The target was a DUF6318 domain-containing protein from Actinomyces.

Target sequence: MDEQTPEGAIATAEYLLSLIPYISATGDLSLWQEHTEDSGCVFCQSVTDNTNSLHAQGGWEEIWNTNVTQSGYADPEQGYHYSRVDLVFDHDAVYRYDGSGSDPQVYEAQTQKMMTFALIYRDGQWLLGEAEVYEEDQ

Starting nanobody (VHH), numbered sequentially rather than by an antibody scheme: QVQLQESGGGLVQAGGSLRLSCAASGSNLSIYPVGWYRQAPGKEREFVAAIFLADITRYADSVKGRFTISRDNAKNTVYLQMNSLKPEDTAVYYCAVRGIRKLRQDYWGQGTQVTVSS

The two are predicted to dock like this:
Amino acid sequence: MDEQTPEGAIATAEYLLSLIPYISATGDLSLWQEHTEDSGCVFCQSVTDNTNSLHAQGGWEEIWNTNVTQSGYADPEQGYHYSRVDLVFDHDAVYRYDGSGSDPQVYEAQTQKMMTFALIYRDGQWLLGEAEVYEEDQ
Amino acid sequence: QVQLQESGGGLVQAGGSLRLSCAASGSNLSIYPVGWYRQAPGKEREFVAAIFLADITRYADSVKGRFTISRDNAKNTVYLQMNSLKPEDTAVYYCAVRGIRKLRQDYWGQGTQVTVSS
């Protein structure tokens, strides 16, 4: 994960993906933030804002699992500094409690979801600079 | 400068076939997702198909089983094979490489017209 190699970048993206259920369940952003840039990442800010808002109202998600089925790596394009990692993954159903005492909102299990990660190697580790979930209508 | 050029459009009778090509210069299409989109007159542009790293493909429900996206890395070209064409498939077809912040910007071709007569 900490090696400056395509495999290290892929491992970092897989780790970051695995953290999303954890931060939604616990509200603990500390591990996520160790591997993300402090500013300039729109996805990171959304994760932070959504996590903090949910947990501030007493909400949470039950822990859920991801399973990465395919991955790909590309070096930065000319004029850019970030490497690209694509992950294809499945995830199980997500149960989200809003803190009101109501039944959870259920997000159905999904297969072949895709995320793209913009990663940069800095100070002995890969850092997330941006990410995007691929929507089928893209 | 990345440039995308579609070709292979035309007039075809319902039930017929066409193959669209998207040739690129200034970028390597084998690395980045490439998509096909279409826009009929008076309608919004809609997704048709995409090919990703590791040759993962995705299709709109309306074209599954009839259209096939593929890639020839040696020619830096992506293809859309369109079979069993219907009048509802009539549109201008665009290929695109979609951007993500810090990785690349969007690039769109100029489009190629596909007209399916009944």

All structures and binding effects here were model predictions, and experiments might show otherwise.

The first design made the change Lys102Gly in the binder's CDR3. The lysine had formed a salt bridge with target Glu37, hydrogen-bonded to the backbone of Gly40 and Gly129, and rested against Tyr82. According to the structural model, the change left binding about the same. Glycine made no steady contact, and why so large a loss cost so little was unclear. The starting sequence remained the template for further changes.

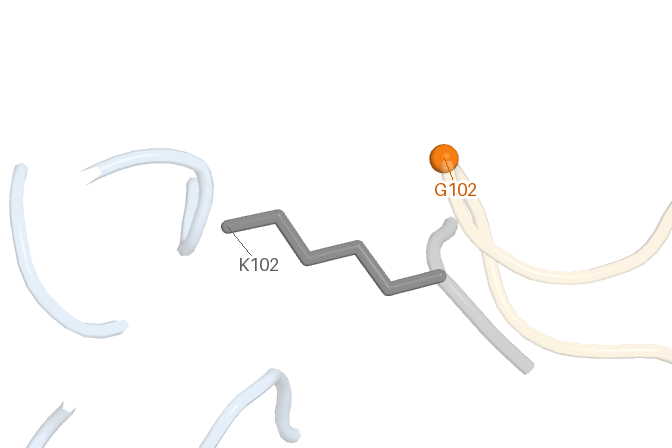
Lys102Gly, with the old binder overlaid on the new pose, the old side chain in gray and the new residue in orange; target residues, blue in close-ups, were too distant to draw. In every panel, a dashed line is a polar contact in that particular model; only those that persist from model to model count as bonds in the text.

Arg104Gly removed a CDR3 salt bridge with target Glu77. The binder's predicted grip was thereby tightened, and this design became the template. Gly104 only grazed target Glu77 and Tyr80, so contacts did not explain the gain. Glycine's backbone freedom may have let the loop settle more comfortably.

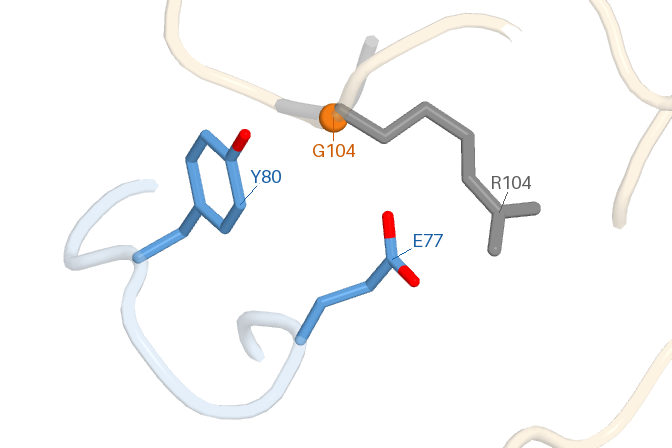
Arg104Gly beside target Glu77 and Tyr80.

Ile100Leu changed a CDR3 residue that lay against target Thr116 and Glu132. Taken alone, this variant was predicted to bind less tightly than the template and was dropped. Leucine kept both contacts and reached target Glu130 and Ala131, but binder Arg101 came away from target Val42. The different branching may have nudged the loop.

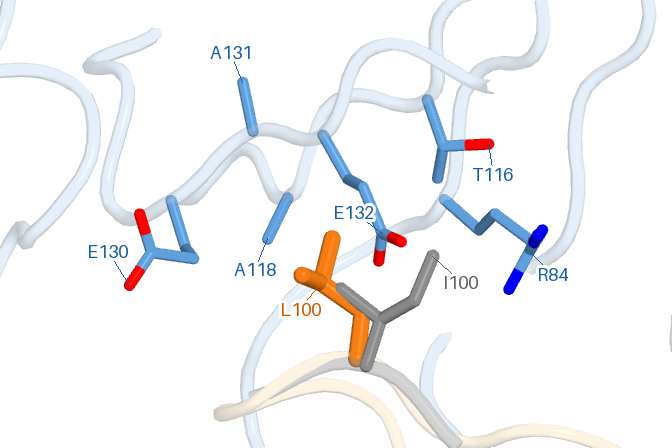
Ile100Leu among target Thr116, Glu130, Ala131 and Glu132.

Phe52Ser in CDR2 was paired with Arg98Ile in CDR3. The phenylalanine had covered target Met114 and Tyr134, and the arginine had hydrogen-bonded to the backbone of target Gln138. In the model, the pair appeared to impair binding severely, and neither was kept. The binder could not be placed reliably, so no new contacts could be read. Lost aromatic packing was a plausible cause, but either change could have been responsible.

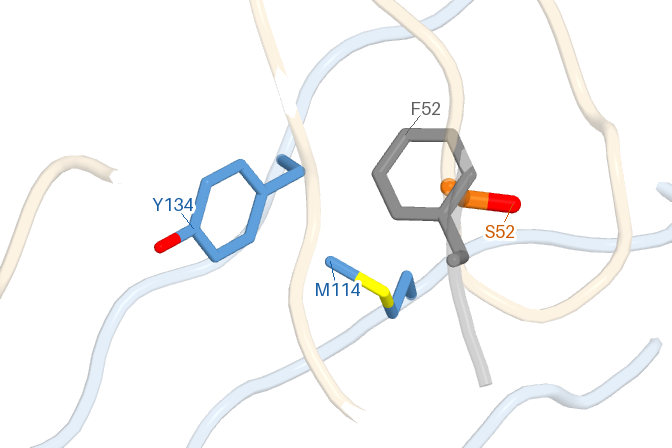
Phe52Ser with target Met114 and Tyr134.

Leu103Asp replaced a CDR3 leucine nestled against target Tyr82, Arg84 and Ala118. Bearing this substitution, the binder was computed to bind far less strongly, and the template stood. Aspartate merely brushed target Tyr80, while binder Arg101 lost its bonds to target Gly40 and Glu130. A short, charged side chain probably could not replace the nonpolar packing that steadied the loop.

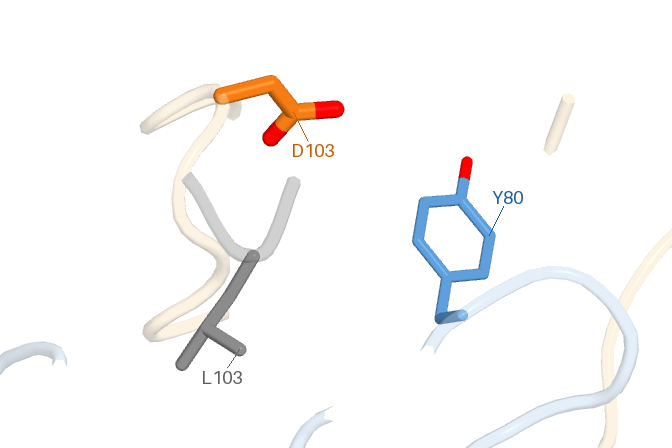
Leu103Asp near target Tyr80, with the old binder overlaid on the new pose.

Arg58Ile altered a CDR2 arginine that hydrogen-bonded to the backbone of target Gln112 and formed a salt bridge with Glu136. The variant behaved as a compromised binder in the prediction and was set aside. Isoleucine still touched target Glu136 but could make neither polar interaction, which likely explained the decline. Binder Tyr37 also lost its hydrogen bond to the backbone of target Gln138.

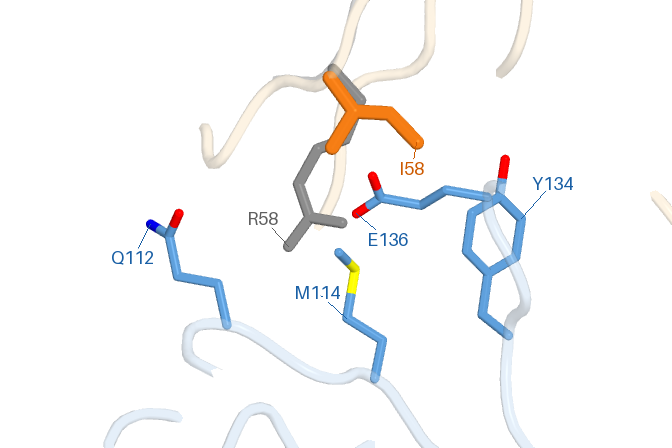
Arg58Ile with target Gln112, Met114, Tyr134 and Glu136.

Ile56Val shortened a CDR2 side chain resting on target Gln70 and Val88. According to the model, binding was essentially unaffected, and the template kept isoleucine. Valine held both contacts and added target Met114, suggesting that either branched, nonpolar residue suited this patch.

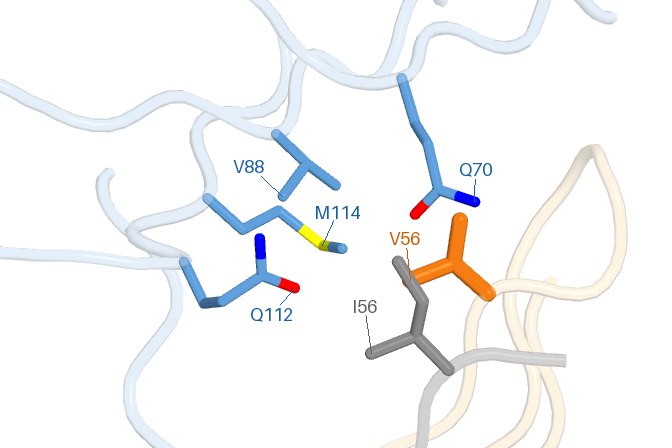
Ile56Val with target Gln70, Val88, Gln112 and Met114.

The binder was next altered by Tyr107Pro, at a CDR3 position that only skimmed target Glu77. Its modelled grip loosened, and the change was discarded. Proline had no lasting target contact. Elsewhere some contacts formed, while binder Tyr37, Ile56 and Arg101 lost interactions with target Gln138, Gln70 and Val42, respectively. Proline's rigid backbone may have altered how the binder sat.

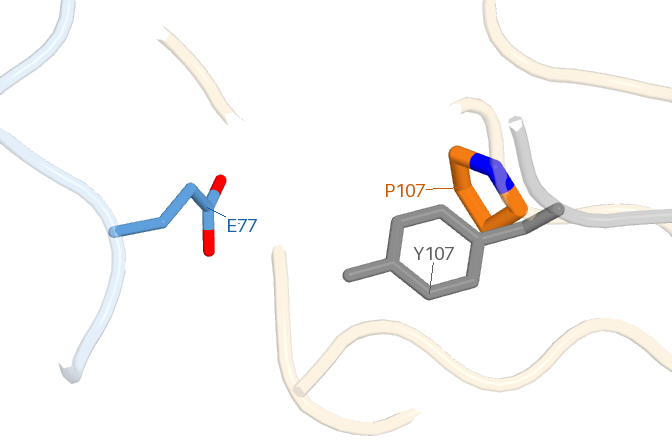
Tyr107Pro beside target Glu77.

Ile56Arg put a long, charged side chain where isoleucine met target Gln70 and Val88. On its own, this variant was expected to bind far less tightly than the template and was not kept. Arginine left both partners to hydrogen-bond with target Gln112, and binder Tyr37 lost its bond to target Gln138. Together with the valine result, this suggested that compact nonpolar packing mattered more here than an added hydrogen bond.

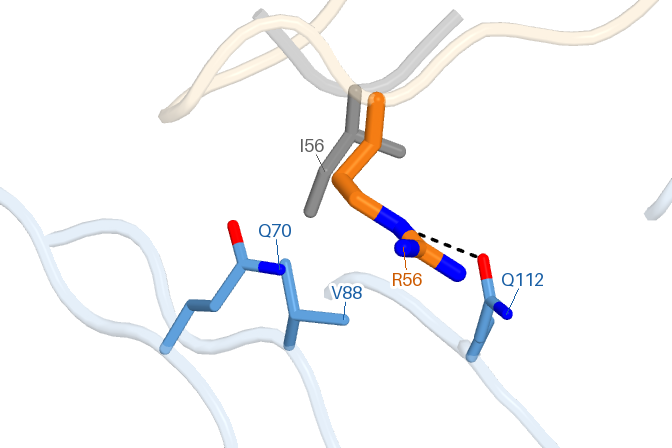
Ile56Arg with target Gln70, Val88 and Gln112.

Leu53Thr in CDR2 was combined with Ile100Leu. Binder Leu53 had touched target Gly72 and Asp86, and Ile100 had touched target Thr116 and Glu132. The pair appeared to improve predicted binding, and both entered the template. Thr53 hydrogen-bonded to the backbone of target Gly72 and, through both side chain and backbone, to Asp86, while fitting against Tyr73, Ala74 and Arg84. Leu100 again reached target Glu130 and Ala131. Since Ile100Leu alone had been unfavorable, the gain probably came from threonine, whose hydroxyl could satisfy polar groups on the target's strands.

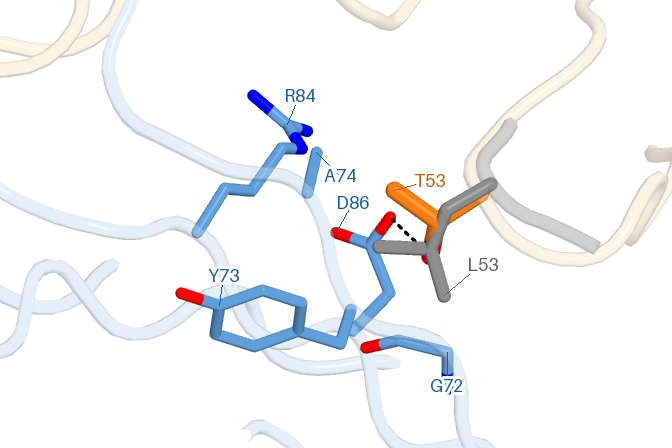
Leu53Thr among target Gly72, Tyr73, Ala74, Arg84 and Asp86, with the old binder overlaid on the new pose.

Arg101Lys and Lys102Tyr were made together. Both old residues had bonded to the backbone of target Gly40, with the arginine salt-bridged to target Glu130 and the lysine to Glu37. Bearing these substitutions, the binder was predicted to bind much less strongly, and both were dropped. The pose shifted: Lys101 took over the former lysine's site, and Tyr102 moved to target Ser83, Arg84 and Ala118, hydrogen-bonding to Thr116 and the Phe117 backbone. Binder Thr53 lost its bond to target Gly72. The rearrangement may have cost more than it gained, though neither change could be singled out.

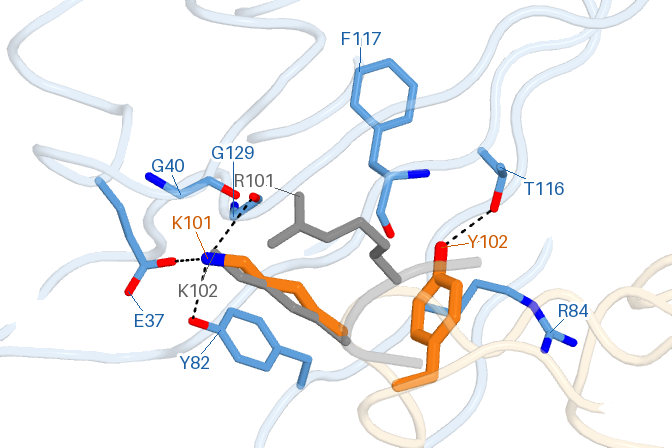
Arg101Lys and Lys102Tyr with target Glu37, Gly40, Tyr82, Arg84, Thr116, Phe117 and Gly129.

Another design combined Ala54Thr and Leu100Thr. The CDR2 alanine had scarcely reached target Ser71 and Gly72, while the leucine spanned target Thr116, Glu130, Ala131 and Glu132. The variant behaved as a badly compromised binder in the model, and the template stayed. Thr54 met target Gln70, Ser71 and Val88, Thr100 kept only target Glu132, and binder Thr53 lost its bond to target Gly72. Crowding at position 54, reduced packing at position 100, or both could have been the cause.

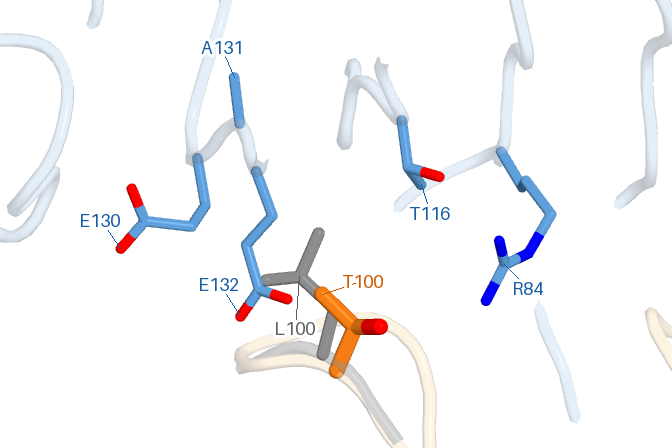
Leu100Thr with target Thr116, Glu130, Ala131 and Glu132.

Ala54Gly removed the methyl group that lightly touched target Ser71 and Gly72. According to the structural model, this increased binding, and the design became the template. Glycine itself made only faint contact, but binder Thr53 gained a hydrogen bond to the backbone of target Tyr73, and binder Ile56 reached target Asp86. A smaller, more flexible residue probably let its neighbors sit closer.

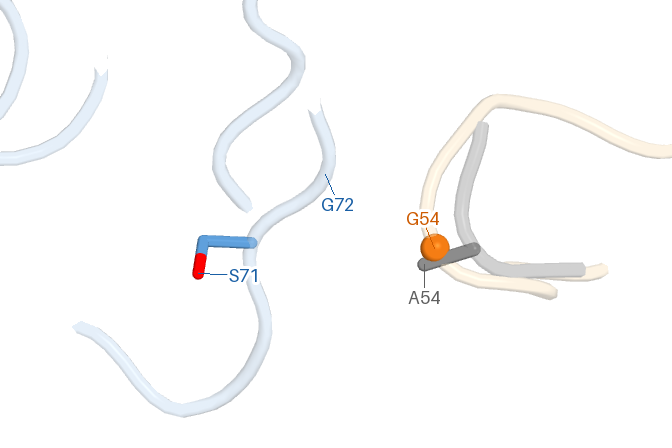
Ala54Gly beside target Ser71 and Gly72.

Lys102Tyr was then made alone, replacing the lysine held by target Glu37, Gly40, Tyr82 and Gly129. The binder's computed grip was greatly loosened, so lysine stayed. Tyrosine lay on target Val42 and Glu130 instead, binder Arg101 lost its bond to target Gly40, and binder Leu103 left target Arg84. Glycine had been tolerated in the starting sequence despite similar losses, so the ring's bulk seemed a likelier cause than the missing charge.

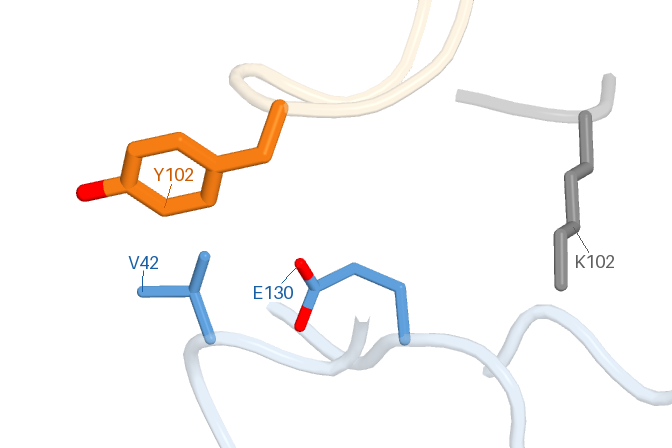
Lys102Tyr near target Val42 and Glu130, with the old binder overlaid on the new pose.

Leu100Lys changed a residue that now rested on target Thr116 and Glu132. Taken alone, the variant was predicted to bind about as tightly as the template, which kept leucine. Lysine traded the packing for a salt bridge with target Glu132, and binder Thr53 lost its bond to target Tyr73. The gain and losses may have roughly cancelled.

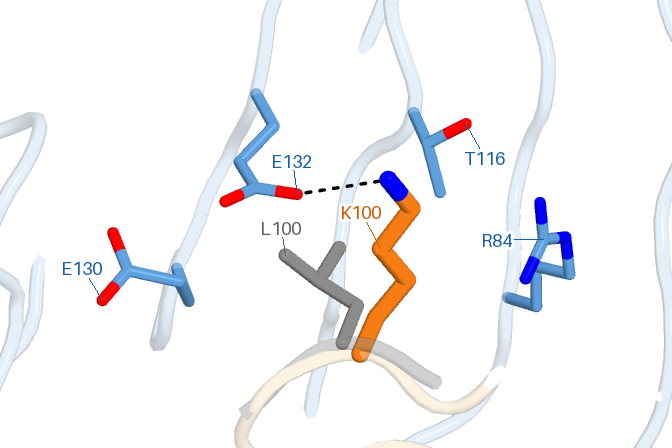
Leu100Lys with target Arg84, Thr116, Glu130 and Glu132.

Lys102Gln was paired with Leu103Lys. The old lysine had bonded to target Glu37, Gly40 and Gly129, and the leucine had lain against target Tyr82, Arg84 and Ala118. The pair appeared to impair modelled binding sharply and was rejected. Gln102 hardly reached target Val42, and Lys103 lay against target Glu130, leaving both original sites. As with Leu103Asp, a charge may have been unsuited to the leucine's place, but the changes were not tested separately.

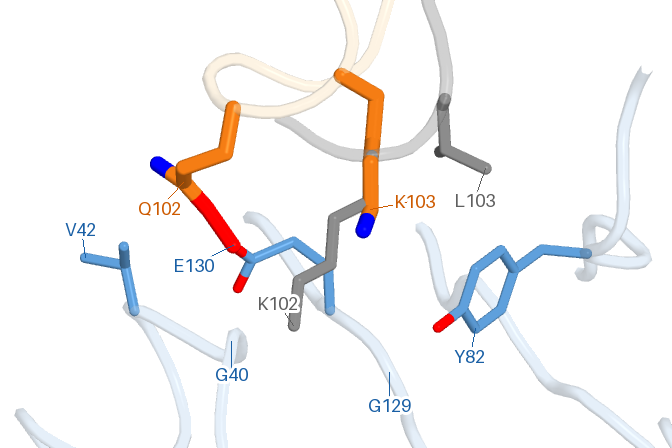
Lys102Gln and Leu103Lys with target Gly40, Val42, Tyr82, Gly129 and Glu130, with the old binder overlaid on the new pose.

The best design overall carried Leu53Thr, Ala54Gly, Ile100Leu and Arg104Gly. It was predicted to bind far better than the starting nanobody, and its interface was modelled with confidence.

Final sequence: QVQLQESGGGLVQAGGSLRLSCAASGSNLSIYPVGWYRQAPGKEREFVAAIFTGDITRYADSVKGRFTISRDNAKNTVYLQMNSLKPEDTAVYYCAVRGLRKLGQDYWGQGTQVTVSS

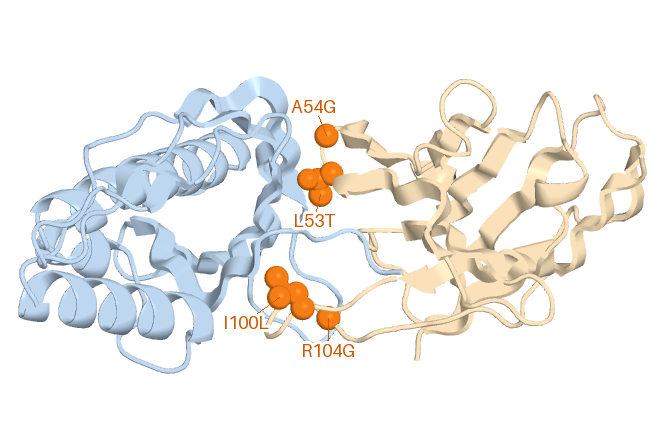
The whole final complex, with the target in pale blue, the binder in pale orange and the side chains that differed from the start as orange spheres.

In CDR2, the predictions favored a close fit to the target's strands: a small hydrogen-bonding threonine at binder position 53 facing target Gly72, Tyr73 and Asp86, glycine at 54, and isoleucine or valine at 56 against target Val88. They also favored arginine at 58, bonded to target Gln112. The aromatic ring at 52, over target Met114 and Tyr134, seemed worth keeping, though it was changed only in a pair.

In CDR3, they favored nonpolar leucine at 103 against target Tyr82, Arg84 and Ala118, followed by glycine at 104. Binder Arg101 and Lys102 matched the acidic target Glu130 and Glu37, although glycine had been tolerated at 102. At position 100, isoleucine did better than leucine in an earlier template, and lysine matched leucine in a later one. The predictions argued against a charge at 103, arginine at 56, tyrosine at 102, proline at 107 and, less certainly, added bulk at 54.